The starting design is an antibody Fv modelled against the large ribosomal subunit protein uL6 of Picrophilus torridus. Its heavy chain lies over a cluster of target loops, while its light chain reaches a neighbouring helix. All structures and effects here are computational, with each outcome decided by prediction and none by an assay.

Target sequence: MIKWTEQAEIKLPDDVQATMENNELKIKGKLGEASRIFRDNYVKAYIEGSSVKIATSKNNKYTKGIVGTWYSETKLLIEGVTKGFEYHMKIDFTHFPMRVSVRGDKLIVENFLGEKSPRSAKIVDGCKVSVKGDRITINGIDKRKIGETAANIERATYIRHFDARVFQDGIFLLKGEVNE

Starting design: VH: QVQLVQSGSELKKPGASVKVSCKASGYTFTDSAMNWVRQAPGQGLEWMGWINNQMGDPTYAQGFTGRFVFSLDTSVSTAYLQISSLKAEDTAVYYCARSSPGSDYDAFDYWGQGTLVTVSS VL: DIVMTQSPDSLAVSLGERATINCKSSQSVLSSDDNKNYLAWYQQKPGQPPKLLIYWASTRESGVPDRFSGSGSGTDFTLTISSLQAEDVAVYYCQQYYEFYTFGQGTKLEIK

Structure prediction before any mutation:
């Protein structure tokens, strides 16, 4: 008989539902549904009452690390489906006003450094992007996806083969401006 | 009644390959990772790495990230160690080992009988 | 990597006498989370796989005779055989199991 020792507990808010099938934790809230696979020889995650619990059958540095990772990932799933994640970016230019718009699954940047051809960035599925003035807001329930979308947008205005101290125009992430 | 039964000794030439098997019985195979340990003649024990029996993901100790491949067949509760491009210094006894699923310590409570691999020209 | 160093490399002890084997780790194997020493001792007789003797530095595995005891903490550990028997002729290994696994180089125990 395996002796499982509880190492962590994450209480589910009243407004989420959780299921566990095939080692996949799915959490559903008002903003949608998110999931992660939690599979290991010595660590398991399971639902008991209104909590997600993480238990180990071995004590070592490896299992302690996995418990910490799974704890954090579960907290992010809950935050994503209840509050969501929001990134802010700033459109910055000196001489050529950028025109930034959303078309389907892409963010389009026109007149970057006066260029005639527009630049574009993929908006990862599940992210909502809005543009107001010199600010871009990226919303979503999956922190990884909104981060990827932000990186795509930064990359779209990447200046190649130039001294960046001369050309500082671009679209940049503003950290710390979230609903937290 | 836990047993780890390994395949028989092997005599190989340099450049060949070998595949050592370790069949587990008396416990649920996926409840414990399978470890591989090398012991060269007259030498000490050297942990080579383990394989995660739930995912089939191997982890190799430093020095074992090249010619050594761990694999599984969970349908027959068997772990495998494959060594390619054999060299004379691969001559050793190779053990499989587990830690007890019923205990929170991670030391190795059961070992296979060992498989001698001899590499000579 | 946590390096495990045993001393002596070999020793000879008369039957019925005390044998002492030391093991030193390059880093502490005492975890502050549970206050346990992640240290094991194994016995390997010629032609056999290793046999677990002691885990958590001082806890005997089931079936291991009372004459085997482990002590120490942090980085310094000792295996003691209080009254050596003929069947105790073997090579003894310490092992840390906190950060994966590392074995000591072994200590060969012989009858004087």

Numbering is sequential along each chain, and binder residues are marked heavy or light. Heavy CDR1 and CDR2 gather around target R39, D40, N41 and Y42, and heavy CDR3 meets target I2, K58, N59 and N60. Light E99 and light D33 form salt bridges with target K61 and K64, respectively.

What happens with heavy P101→A, which replaces a CDR3 proline resting against target I2? Predicted binding is much weaker than for the starting design, and the mutant has no reliable pose. Proline both offers a nonpolar surface and restricts the backbone, so alanine may loosen the loop as well as the contact.

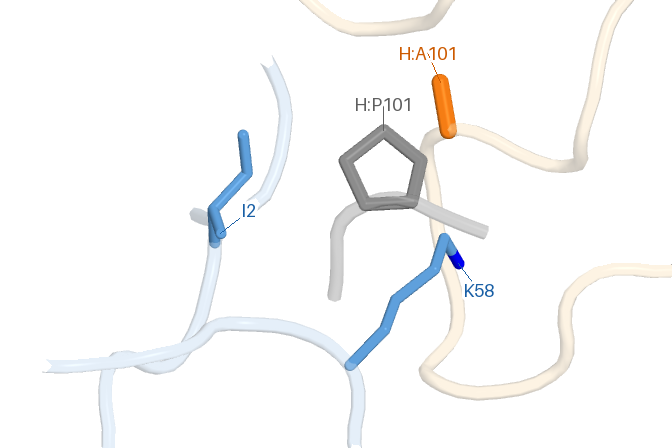
Heavy P101→A near target I2 and K58, with the old side chain gray, the new one orange and target residues blue. Only one of the repeated predictions is pictured each time, with dashes for its possible hydrogen bonds; the text follows the consensus of the predictions, so the two can differ.

How does heavy P101→T fare at the same contact with target I2? This mutant is also far less likely to bind, by the model, and its placement is uncertain. Threonine has more bulk than alanine but likewise lacks the ring, suggesting that proline's particular shape matters. Heavy P101 stays.

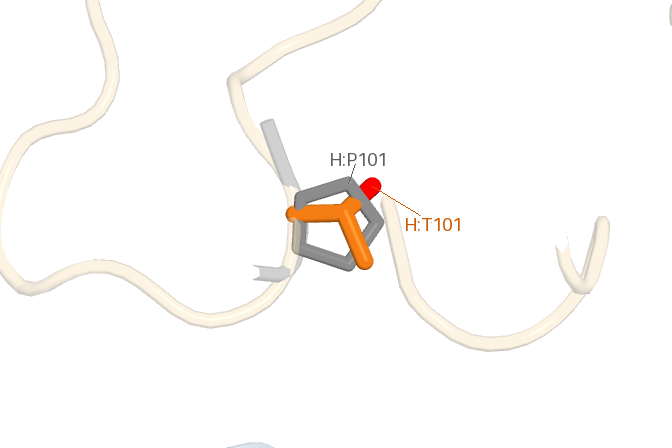
Heavy P101→T, with the earlier binder overlaid on the new pose.

Light Y98, in CDR3, lies against target K61 and shares a backbone-to-backbone hydrogen bond with it. What does light Y98→V do? It is predicted to destabilize the complex greatly, leaving no trustworthy contacts to inspect. Valine branches close to the main chain and might disturb the geometry of that bond. The tyrosine is retained.

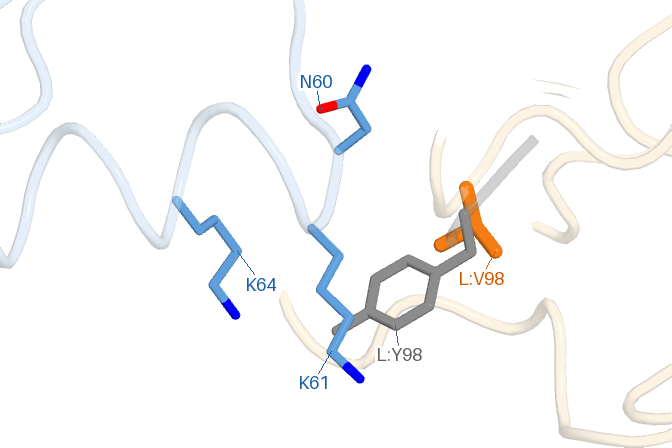
Light Y98→V with target N60, K61 and K64.

What follows from light S31→Q + light E99→V, where the serine hydrogen-bonds to target K64 and the glutamate pairs with target K61? Predicted binding is sharply reduced, no dependable pose emerges, and both substitutions are dropped. Removing a negative charge beside a lysine is a plausible cause, though the longer glutamine could also contribute.

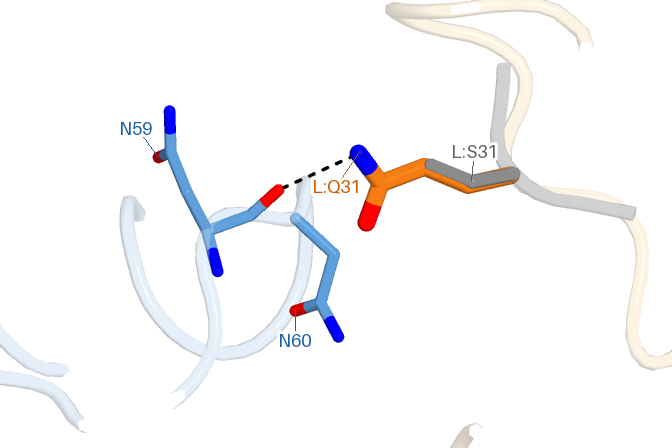
Light S31→Q near target N59 and N60, with the earlier binder overlaid on the new pose.

Heavy Q54, in CDR2, touches target R39, D40 and N41, while light E99 forms its salt bridge with target K61. What is the effect of heavy Q54→E + light E99→D? Predicted binding is improved, making this the best design so far, and both substitutions carry forward. Light D99 keeps the packing and salt bridge with a shorter side chain. Heavy E54 makes no consistent contact in this model, but heavy N52 gains a hydrogen bond to target D40. An extra acid may suit the surroundings of target R39, although neither substitution can be credited alone.

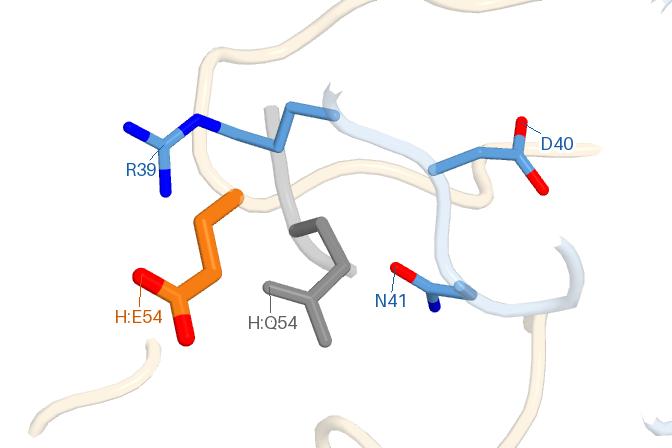
Heavy Q54→E with target R39, D40 and N41.

Heavy N53 now only grazes target N41. How does the complex respond to heavy N53→W? Predicted binding is essentially unchanged, so the asparagine stays. The tryptophan leans on target N41 and hydrogen-bonds to it through its own backbone, and further bonds form to target N41 and K58. Meanwhile heavy M55 loses target R39, and light Y38 loses contacts with target N59 and N60. The gains and losses appear to cancel.

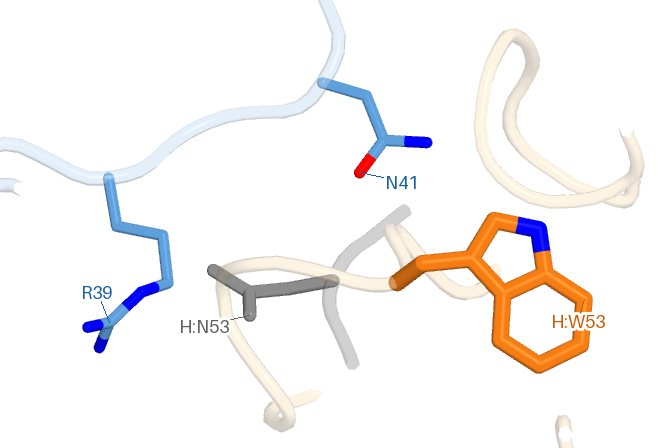
Heavy N53→W with target R39 and N41.

What about heavy N53→V, at that same glancing contact with target N41? Predicted binding is far weaker, and the mutant is set aside. It cannot be placed with confidence, so contacts offer no explanation. Since tryptophan fits, size alone is an unlikely cause; a branched, wholly nonpolar side chain may sit poorly beside this polar loop.

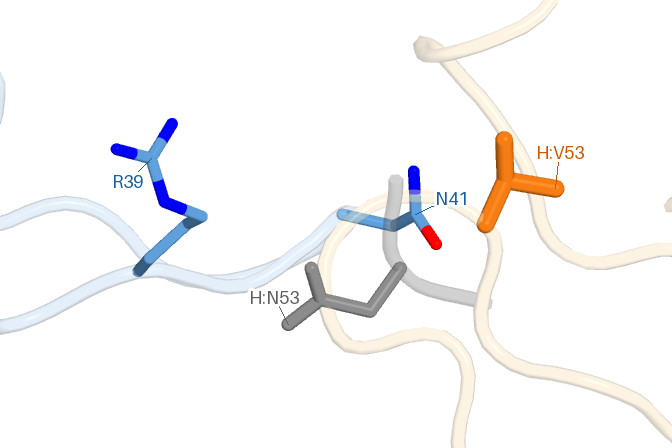
Heavy N53→V with target R39 and N41.

Heavy D106 hydrogen-bonds to target N60, and light D99 pairs with target K61. What comes of heavy D106→N + light D99→E? By the model, binding becomes much less likely, with no convincing pose, and neither substitution is kept. Glutamate at light 99 already supported an interface in the starting design, so suspicion falls mainly on neutralizing heavy D106 near a lysine-rich surface. That change is not tested alone, however.

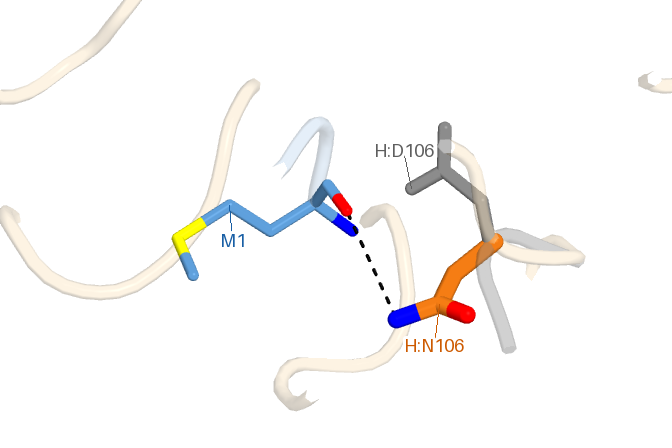
Heavy D106→N and target M1, with the earlier binder overlaid on the new pose.

How does light D33→R + light D99→E compare, given that these aspartates form salt bridges with target K64 and K61? The pair is predicted to destabilize the complex severely, and both aspartates stay. The mutant's position is unresolved, but arginine would put a positive charge opposite target K64. Repulsion is a reasonable inference, with the return to glutamate possibly adding to the loss.

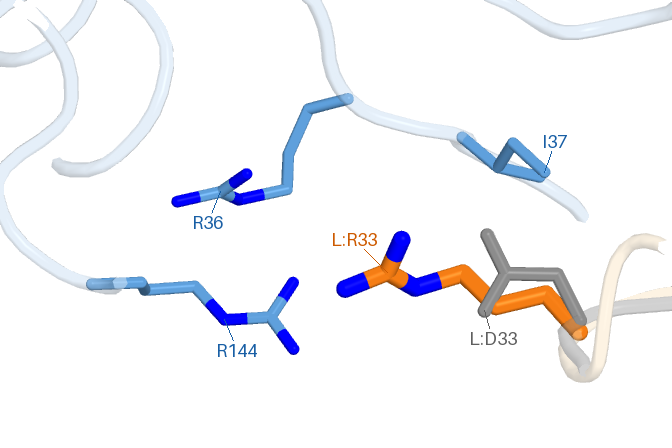
Light D33→R and target R36, I37 and R144, with the earlier binder overlaid on the new pose.

What does heavy N53→T do where the asparagine brushes target N41? Predicted binding is stronger, and this mutant becomes the best design so far. Heavy T53 hydrogen-bonds to target N41 through both its backbone and its side chain. Threonine resembles valine in shape but has a hydroxyl in place of a methyl group. That hydroxyl probably explains the advantage, supplying a bond that valine cannot make and tryptophan does not show.

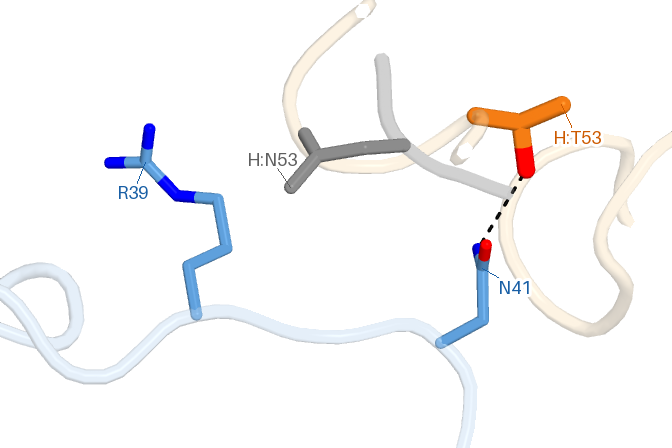
Heavy N53→T with target R39 and N41.

Heavy M55 rests against target R39. What is the result of heavy M55→W? The mutant is about as likely to bind as before, by the model, and is not carried forward. Tryptophan keeps the packing and adds a hydrogen bond to the backbone of target R39. However, heavy N52 loses its bond to target D40, and light Y98 loses contact with target N60 and K64, which may offset the gain.

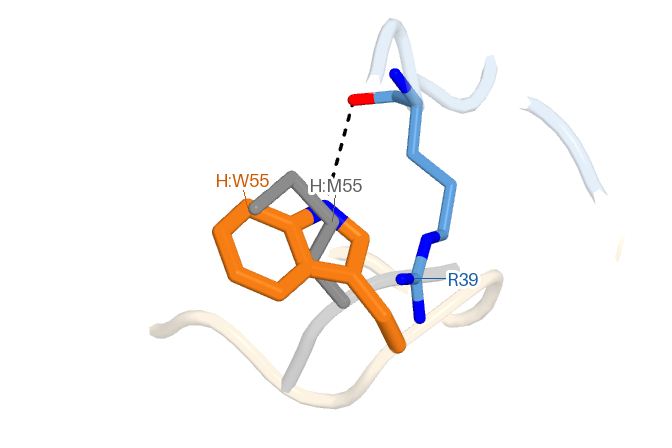
Heavy M55→W with target R39.

At this stage light Y98 touches target N60 and K61, bonds backbone to backbone with the latter, and hydrogen-bonds to target K64. How does light Y98→D fare? Predicted binding holds about level, and tyrosine remains. Aspartate preserves the backbone bond and packing with target K61 and forms a salt bridge to it, while light D99 loses its own. Heavy S99 and heavy D106 also pick up contact with target K58. The lysine seems simply to exchange one acidic partner for another.

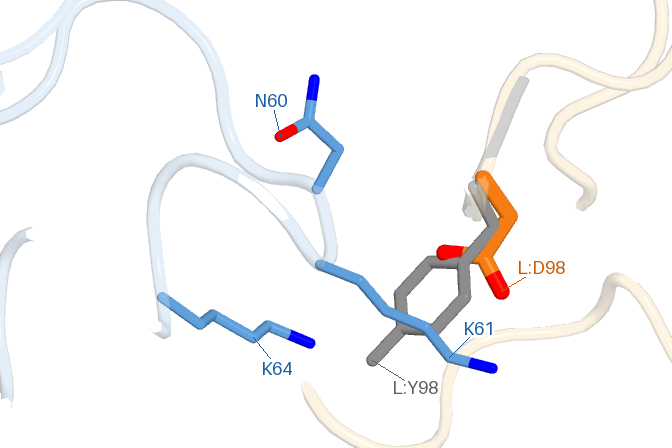
Light Y98→D with target N60, K61 and K64.

What happens when heavy M55→T shortens the side chain lying against target R39? The substitution is predicted to stabilize the complex and joins the best design so far. Threonine touches the same arginine, so the contacts do not explain the gain. A compact, polar side chain may be easier to hold in place here than a flexible methionine or a bulky tryptophan.

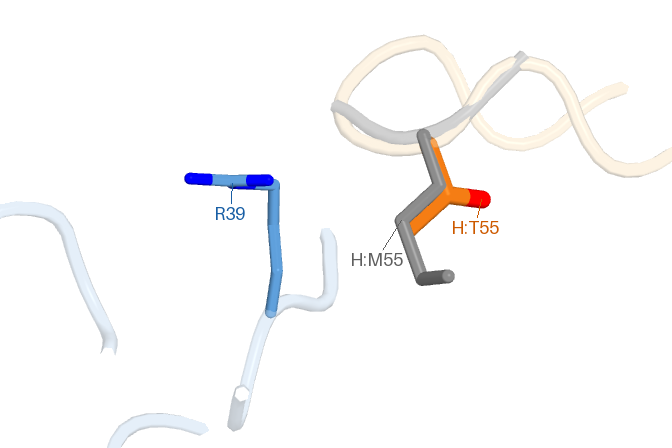
Heavy M55→T with target R39.

Light Y98 still lies against target N60 and K61, with its backbone bonded to that of the lysine. What does light Y98→E bring? Predicted binding is about the same, so tyrosine is kept. Glutamate retains only the backbone bond. Elsewhere, heavy N52 and heavy E54 gain hydrogen bonds to target Y62 and R39, respectively, while some packing against target R39, N60 and K64 disappears. Tyrosine, aspartate and glutamate all preserve the backbone bond, which suggests it matters more than the aromatic ring.

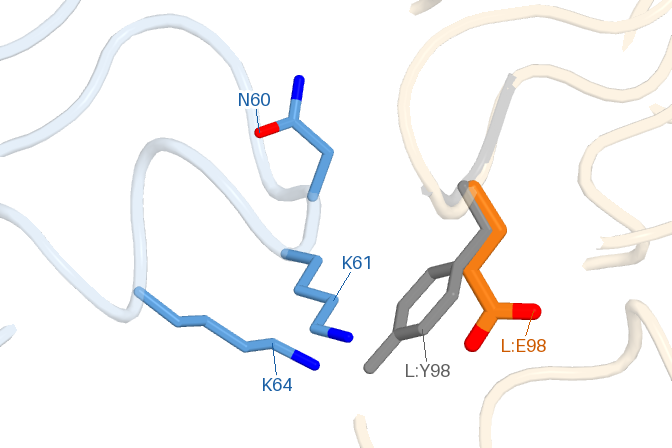
Light Y98→E with target N60, K61 and K64.

The best design overall carries heavy N53→T + heavy Q54→E + heavy M55→T + light E99→D. Its predicted binding is much stronger than that of the starting design, and its interface is modelled with confidence.

Final design: VH: QVQLVQSGSELKKPGASVKVSCKASGYTFTDSAMNWVRQAPGQGLEWMGWINTETGDPTYAQGFTGRFVFSLDTSVSTAYLQISSLKAEDTAVYYCARSSPGSDYDAFDYWGQGTLVTVSS VL: DIVMTQSPDSLAVSLGERATINCKSSQSVLSSDDNKNYLAWYQQKPGQPPKLLIYWASTRESGVPDRFSGSGSGTDFTLTISSLQAEDVAVYYCQQYYDFYTFGQGTKLEIK

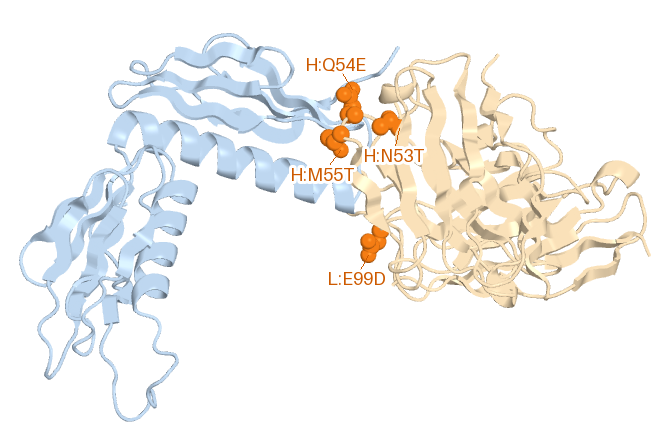
The whole final complex, with the target pale blue, the binder pale orange and side chains that differ from the start as orange spheres.

Against the target loop from R39 to Y42, the predictions favor compact, polar side chains in heavy CDR2: threonine at heavy 53 to bond with target N41, and threonine at heavy 55 beside target R39. In the final model, heavy E54 lies along target R39, D40 and N41, heavy N52 bonds to target D40, and the untested heavy W50 meets target Y42 and Y62. In heavy CDR3, they favor proline at heavy 101 against target I2 and probably aspartate at heavy 106 by target N60.

Opposite target K64 and K61, the predictions favor acids at light 33 and light 99, with aspartate at both in the best design, although that evidence comes from paired substitutions. Light 98 accepts tyrosine or an acid, each keeping the backbone bond to target K61. The predictions argue against replacing the proline, placing valine at heavy 53 or light 98, and removing or reversing the negative charges that face the target's lysines.